# Substitutions in a minibinder against myoglobin

The target is mammalian myoglobin, the oxygen-storing protein of muscle. The site is its heme cleft, a mostly helical pocket with a nonpolar lining and a partly charged rim, which a 63-residue minibinder engages with two helices. The structures and effects described here are computed predictions, plausible but not confirmed by measurement.

Target sequence: MGLSDGEWQLVLNVWGKVEADIPSHGQEVLISLFKGHPETLEKFDKFKHLKSEDEMKASEELKKHGVTVLTALGGILKKKGHHEAELKPLAQSHATKHKIPVKYLEFISDAIVHVLQKKHPGDFGADAQGAMKKALELFRNDMAAKYKELGFQG

Starting binder sequence: MSENAKFMGAMVLLLEIAINYLKREKRNSSSRGYRRMLQEMIEGMEDFLEDYEREYEEILREQ

This is the structural model for those sequences.
């Protein structure tokens, strides 16, 4: 069970907005995440000197981080749920190393939706928001299912 | 599990997802320039992942 063709169209149309300026969207996603968890920022050598949103926006390392993350997520979304090849090695590696519950990725999903709402007011309606959340949840659920095939809690 | 631990776990997962995708993209490309660009992105993300993993493990030990 997955998204309808119409739902995938909404997701990919929204992701087209992200692709129009990946550095800015990536920056805002990471900044949103770190603002919600500020004490975690100071744990990273590359980011611990950043004390304000303005400093975070000026950081080339944070911008590179955001570009890479959103590039990868966009690539996965464009598979429209046909992401077995992307999931299998990730689940195998992750299941043996860290055993992190995939539910924690909800922080990332929430940040993405929040940033899209903020940057595209009036142009990211309830149906597109629902479709985006559903697409991100599909990836998490498929990853959790792959964990269970390998005998790990996901 | 503290909210900070859950967040750090999410960041570890996020980087693992990104690195895995980039490595697959690199394996599927014959363009030397594109492969070089992907390799640089992978190496940069692997540096971040080491930091995230260290901090995640440290937070777990403190619980």

Binder helix 1 lies in the cleft, against target residues including L33, V69, L90 and I108. Helix 2 runs past target K43, F44 and H65. Each step alters the running best, which is initially the starting design.

Step 1. Given E3L+Y52H, predicted binding drops sharply. Binder E3 only grazes the target, whereas Y52 rests on target F44 and hydrogen-bonds to H65. The variant cannot be placed reliably, so its contacts are unknown. One plausible cause is that the shorter histidine cannot supply both the packing and the hydrogen bond of tyrosine. The starting design stays.

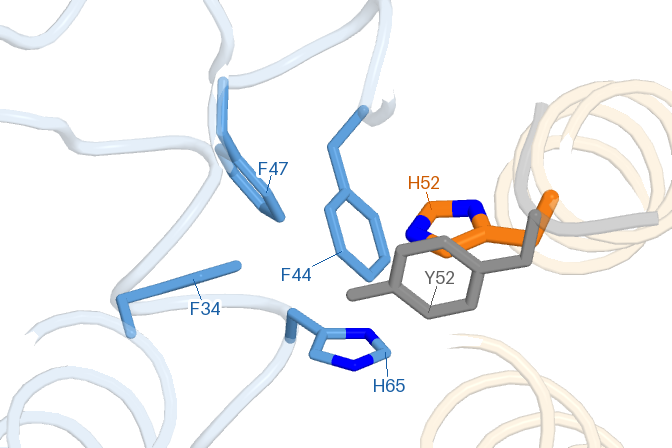
Y52H is shown near target F44, F47 and H65, with the old side chain in gray, the new one in orange and target residues in blue. Only one of the repeated predictions is pictured each time, with dashes for its possible hydrogen bonds; the discussion ignores those that don't recur across predictions.

Step 2. This step tries M11H+F48V, and binding falls steeply, per the model. Binder F48 lies against target K46, F47 and H65, while binder M11 sits loosely by the nonpolar target residues L30, L33, F34 and I108. Again, no trustworthy complex emerges. Losing a broad aromatic surface could be costly, as could putting a polar ring in oily surroundings. Neither substitution is kept.

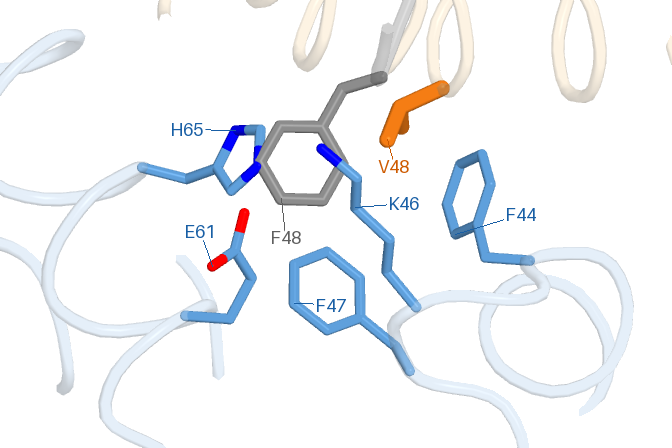
F48V is shown with target K46, F47 and H65.

Step 3. In the model, the M11H+M45Y variant looks like a worse binder than the running best. Binder H11 touches target F34, and Y45 keeps methionine's contacts with target H65 and T68 while adding a hydrogen bond to H65. Elsewhere, binder I17 leaves target L105 and F139 for L73. Both variants carrying M11H fare poorly, which casts suspicion on histidine there without isolating it. The pair is dropped.

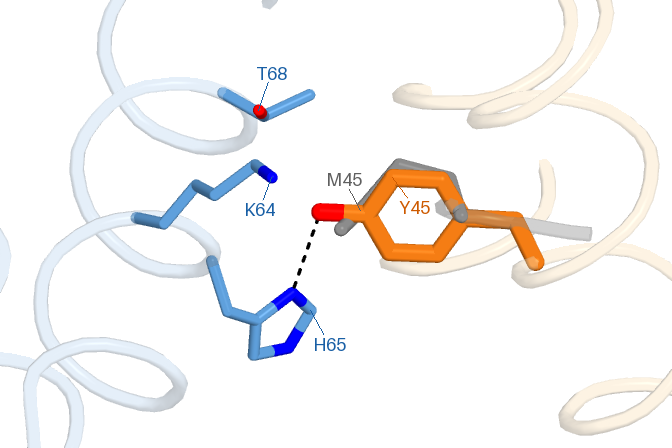
M45Y is shown beside target K64, H65 and T68.

Step 4. Introducing A18T+E55I greatly increases the binder's predicted affinity. On helix 1, A18 hardly reaches target A72, but the larger threonine settles against it. On helix 2, E55 touches target K43, and isoleucine extends that contact to F44. Binder D51 also gains a salt bridge to target K46. Branched side chains probably fill these spaces better, with isoleucine suiting both the phenyl ring and the lysine's hydrocarbon stem, though the credit cannot be divided. Both substitutions enter the running best.

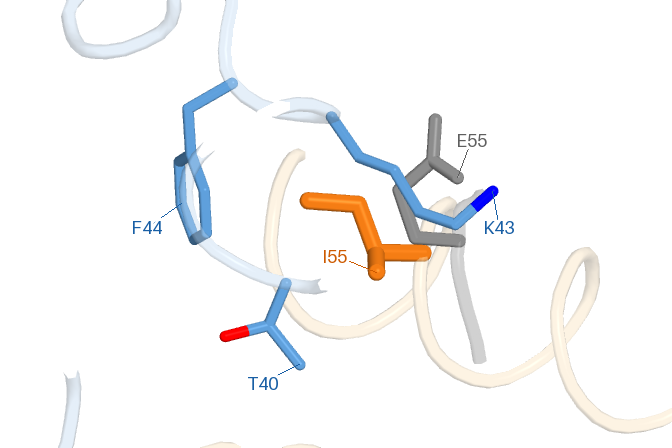
E55I is shown with target T40, K43 and F44.

Step 5. Computed affinity after L15S+I59L stands above that of the running best. Binder L15 leans on target H65, whereas serine makes no lasting target contact. Binder position 59 touches target K43 both before and after. Along helix 1, V12 gains contact with target H98, I17 with target L105 and R24 with target E86. Removing bulk near the polar histidine may let the helix seat better, but the leucine at 59 could also contribute. Both are carried forward.

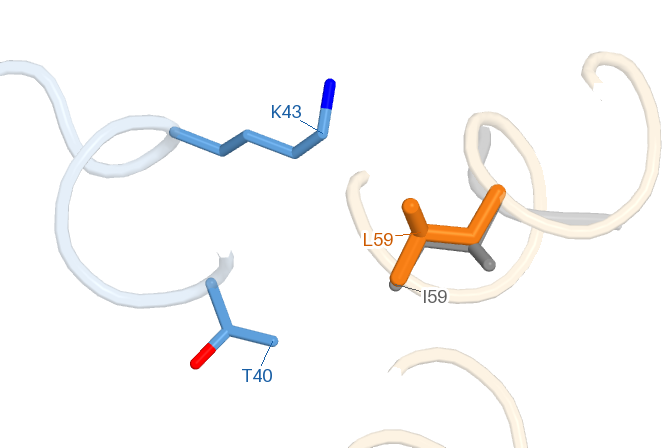
I59L is shown beside target T40 and K43.

Step 6. With K6Y+M8L, binding is predicted to drop. Tyrosine at binder position 6 meets target Y104 and F107, as lysine does, and leucine at 8 keeps target T40 and adds F44. Binder N4 trades packing on target T40 for a hydrogen bond, and binder L59 loses target K43. These small shifts do not clearly explain the decline, and the running best is unchanged.

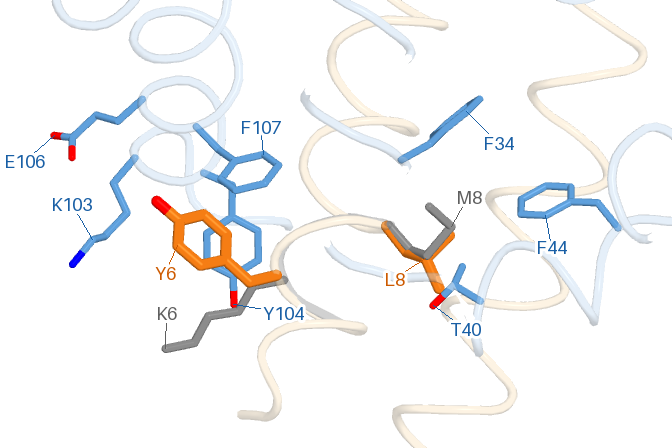
K6Y+M8L is shown with target T40, F44, Y104 and F107.

Step 7. Next comes E3L+L14V, and binding holds steady, per the model. Binder position 3 still only brushes target H37 and F107, and valine at 14 reaches target V69 and I108 just as leucine does. A smaller nonpolar residue apparently suffices there. The tolerance of E3L also points to Y52H as the likelier source of the loss in step 1. Neither substitution is adopted.

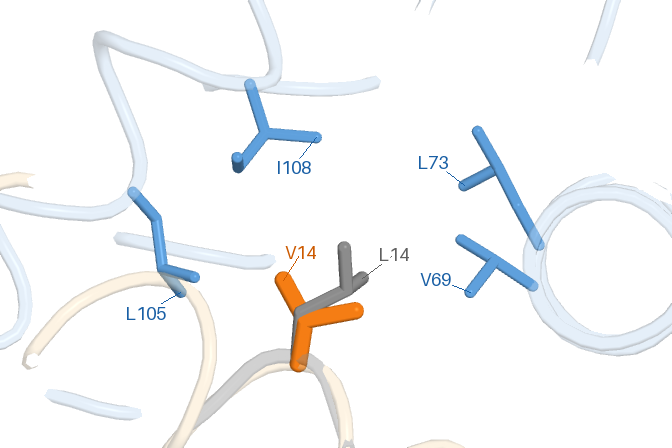
L14V is shown among target V69, L73, L105 and I108.

Step 8. The L22I+E53I variant is predicted to bind neither better nor worse than the running best. Binder position 22 remains at the fringe, near target T68. Binder E53 forms a salt bridge with target K97 and a hydrogen bond with H98, while isoleucine gives these up and lies against target H94 and H98. Nonpolar contact may offset the lost polar bonds, which have to compete with water. The running best stays.

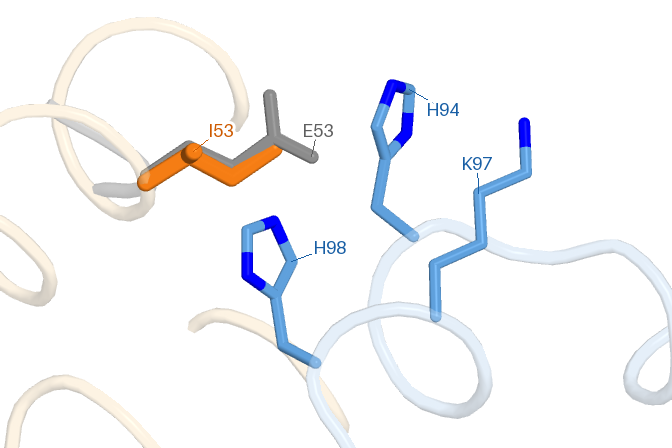
E53I is shown with target H94, K97 and H98.

Step 9. Introducing K6R+D51S leaves the modelled affinity unchanged. Arginine preserves the positive charge at binder position 6 and its contacts with target Y104 and F107, and nearby binder E3 gains a hydrogen bond to target H37. Serine at 51 still touches target F44 but loses the salt bridge to K46. That bridge is either worth little or balanced by the gains elsewhere. The pair is set aside.

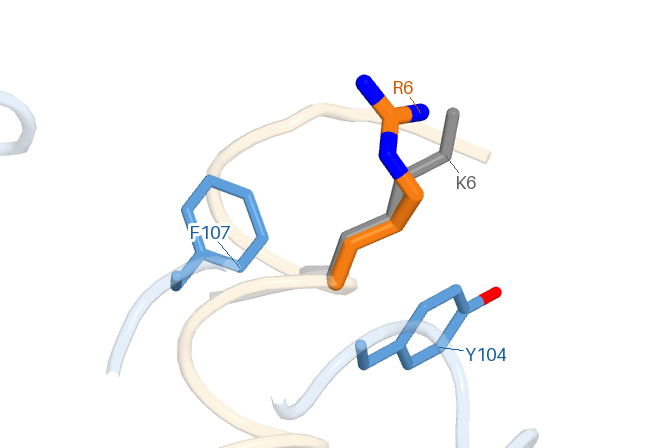
K6R is shown beside target Y104 and F107.

Step 10. Expected affinity after N4D+N20T stands level with that of the running best. Binder D4 keeps asparagine's contact with target T40 and gains a hydrogen bond to H37, but brings a negative charge close to target E39. Threonine at 20 loses the hydrogen bond to the backbone of target E86. These effects may cancel, or each may be small. Neither change is retained.

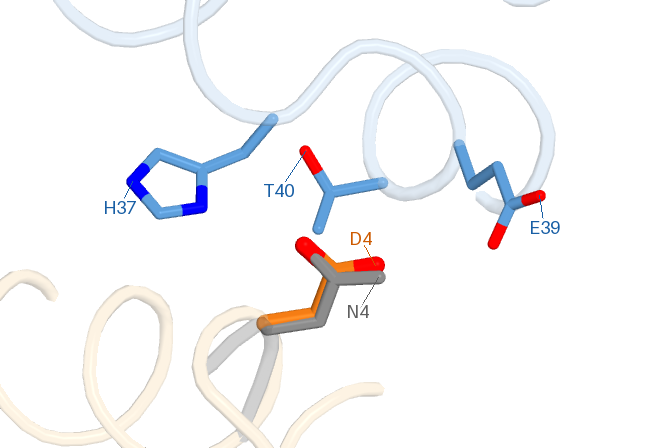
N4D is shown with target H37, E39 and T40.

Step 11. Given E16Q+E62N, predicted binding stays level. Binder E16 hydrogen-bonds to target H94, whereas glutamine merely skims target L90. Binder E62 pairs with target K43, and asparagine finds no stable partner on the target. Neither polar link appears essential, perhaps because water serves these groups nearly as well. The running best carries on unaltered.

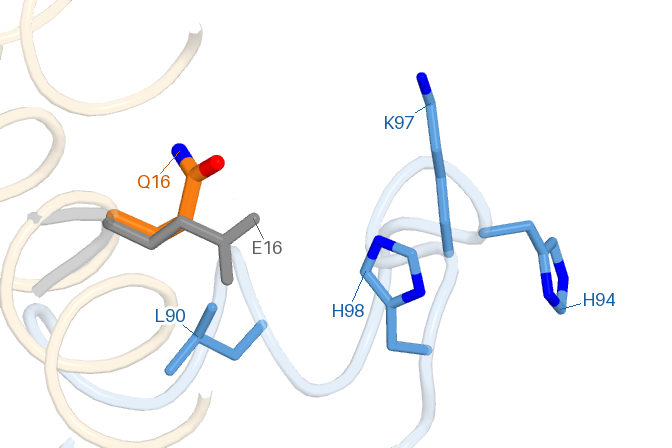
E16Q is shown near target L90, H94 and H98.

Step 12. When K6R+N20T is tried, the model shows binding holding steady. Binder R6 again takes lysine's place against target Y104 and F107. Binder T20 touches target E86 without asparagine's backbone hydrogen bond. Each substitution has now given a level result with different partners, which suggests that each is close to neutral. Neither is kept.

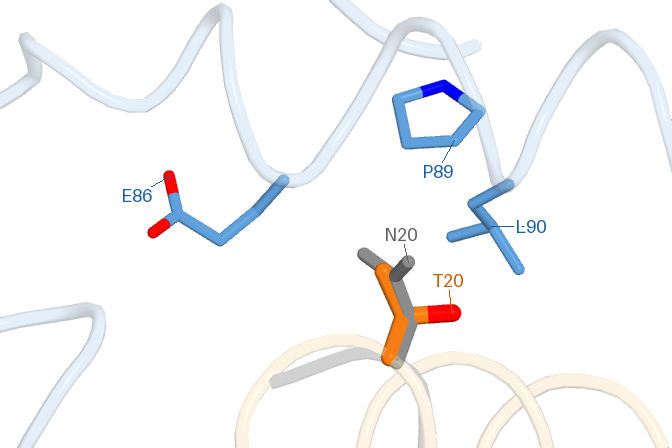
N20T is shown with target E86, P89 and L90.

Step 13. As modelled, the A10V+L14W variant looks about as good a binder as the running best. Binder A10 touches target Y104, and valine also reaches L105, F107 and I108. Tryptophan at 14 keeps leucine's partners, target V69 and I108, while binder L13 shifts from target I100 to V102 and M143. The cleft seems to accept a range of nonpolar sizes here without rewarding extra bulk. The pair is not taken up.

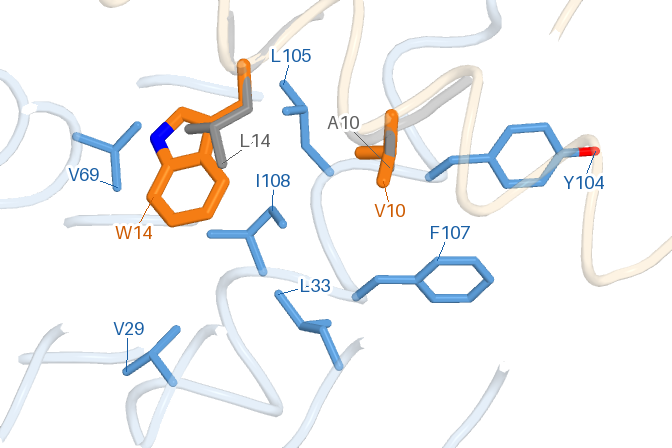
A10V+L14W is shown among target V69, Y104, L105, F107 and I108.

Step 14. Introducing A10L+I17Q decreases the predicted affinity. Leucine at binder position 10 reaches beyond target Y104 to L33, L105, F107 and I108. Binder I17 nestles among target L90, L105 and F139, and glutamine exchanges the L105 contact for I76. Burying an amide among side chains that cannot hydrogen-bond to it is a likely cost, although crowding by the new leucine is also possible. Both substitutions are discarded.

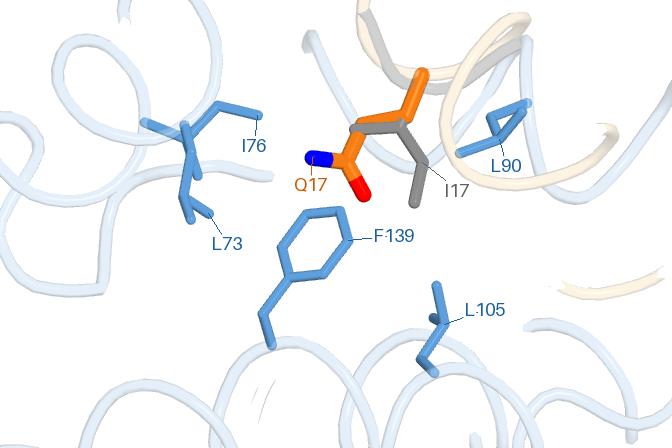
I17Q is shown among target I76, L90, L105 and F139.

Step 15. Computed affinity after G9A+I17V matches that of the running best. Alanine's methyl group firms up the faint contact between binder position 9 and target I100. Valine at 17 retains target L90 and F139 but falls short of L105. Read alongside step 14, this suggests that nonpolar character matters more at 17 than that particular contact, though the accompanying substitutions differ. The running best stands.

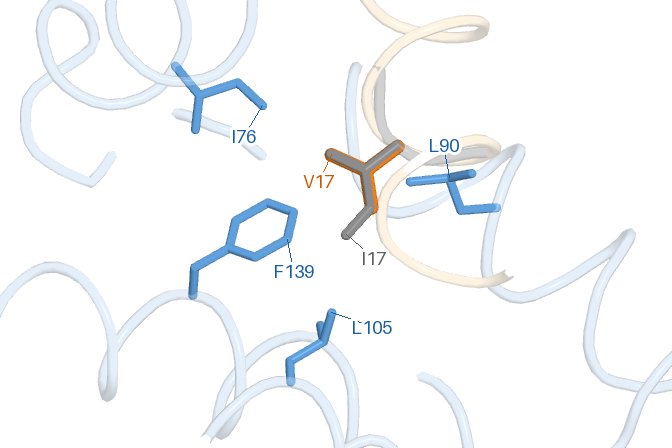
I17V is shown with target L90, L105 and F139.

Step 16. With E3L+E58Y, binding is expected to stay level. Leucine at binder position 3, like glutamate, remains marginal to target H37 and F107. Tyrosine at 58 replaces a salt bridge to target K43 with packing, while binder L59 and E62 lose their hold on that lysine. A ring laid against the lysine may make up for the lost pairing. Neither change goes forward.

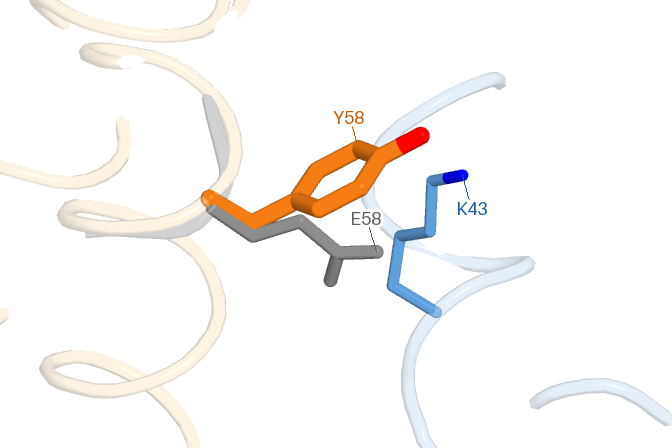
E58Y is shown beside target K43.

Step 17. This step tries E58D+L59F, and modelled binding holds steady. The shorter aspartate at binder position 58 loses the salt bridge to target K43. Phenylalanine at 59 keeps leucine's contact with that lysine and spreads onto target E39 and T40. This stretch of the rim seems to accept several arrangements about equally, and the running best remains.

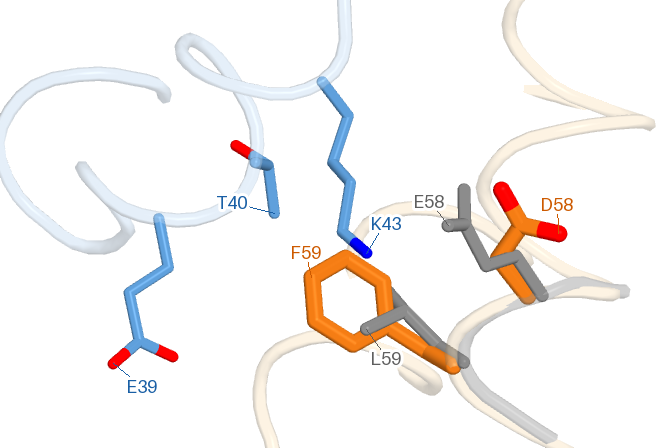
E58D+L59F is shown with target E39, T40 and K43.

Step 18. The K6M+E62D variant looks, by prediction, like neither a stronger nor a weaker binder than the running best. Methionine at binder position 6 maintains contact with target Y104 and F107, suggesting that a long, flexible chain matters more there than charge. Aspartate at 62 loses the salt bridge to target K43, and binder M1 leaves target Y104, at no evident net cost. The pair is not retained.

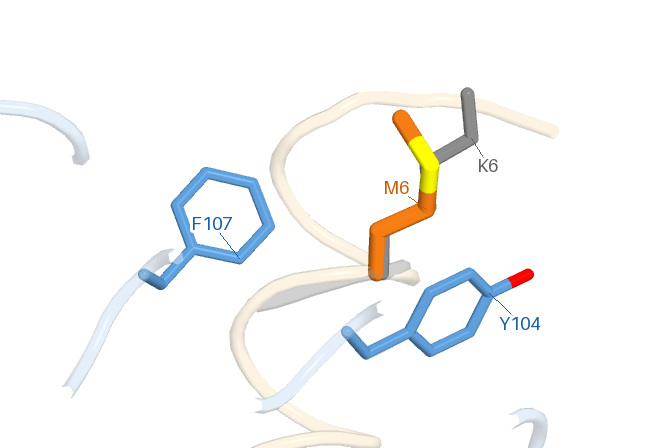
K6M is shown beside target Y104 and F107.

The best design overall comes from step 5 and carries L15S+A18T+E55I+I59L. It is predicted to bind far better than the start, and its interface is modelled with confidence.

Final binder sequence: MSENAKFMGAMVLLSEITINYLKREKRNSSSRGYRRMLQEMIEGMEDFLEDYERIYEELLREQ

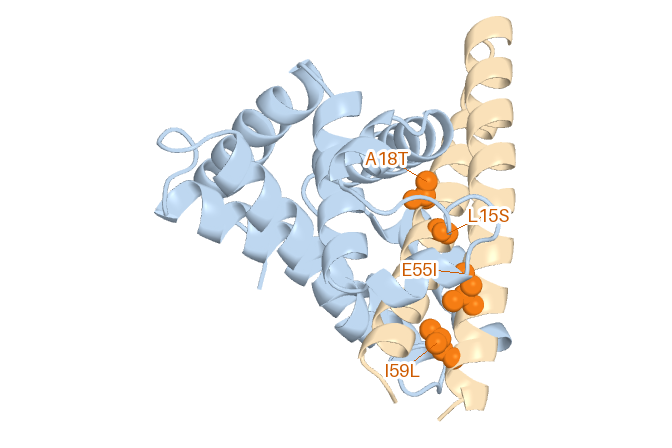
The whole final complex is shown with the target in pale blue, the binder in pale orange and the side chains that differ from the start as orange spheres.

The predictions favor a largely nonpolar face on binder helix 1, with F7 against target L33 and F34, L13 against target I100 and L105, L14 against target V69 and I108, and I17 against target L90 and F139. Position 14 tolerates valine or tryptophan, and position 17 tolerates valine. At position 6, flexible lysine, arginine and methionine all serve. On helix 2, the favored design keeps aromatic F48 and Y52 around target F44, F47 and H65.

The predicted gains come in pairs: a small branched threonine at binder position 18 with a nonpolar isoleucine at 55, and a small serine at 15 with leucine at 59. Individual salt bridges to target K43, K46 and K97 appear replaceable, and added contact alone does not ensure a gain. The predictions argue against shrinking the binder's aromatics at 48 and 52, against polar residues at 11 and 17, and against K6Y+M8L, although each of these cautions rests on substitutions made in pairs.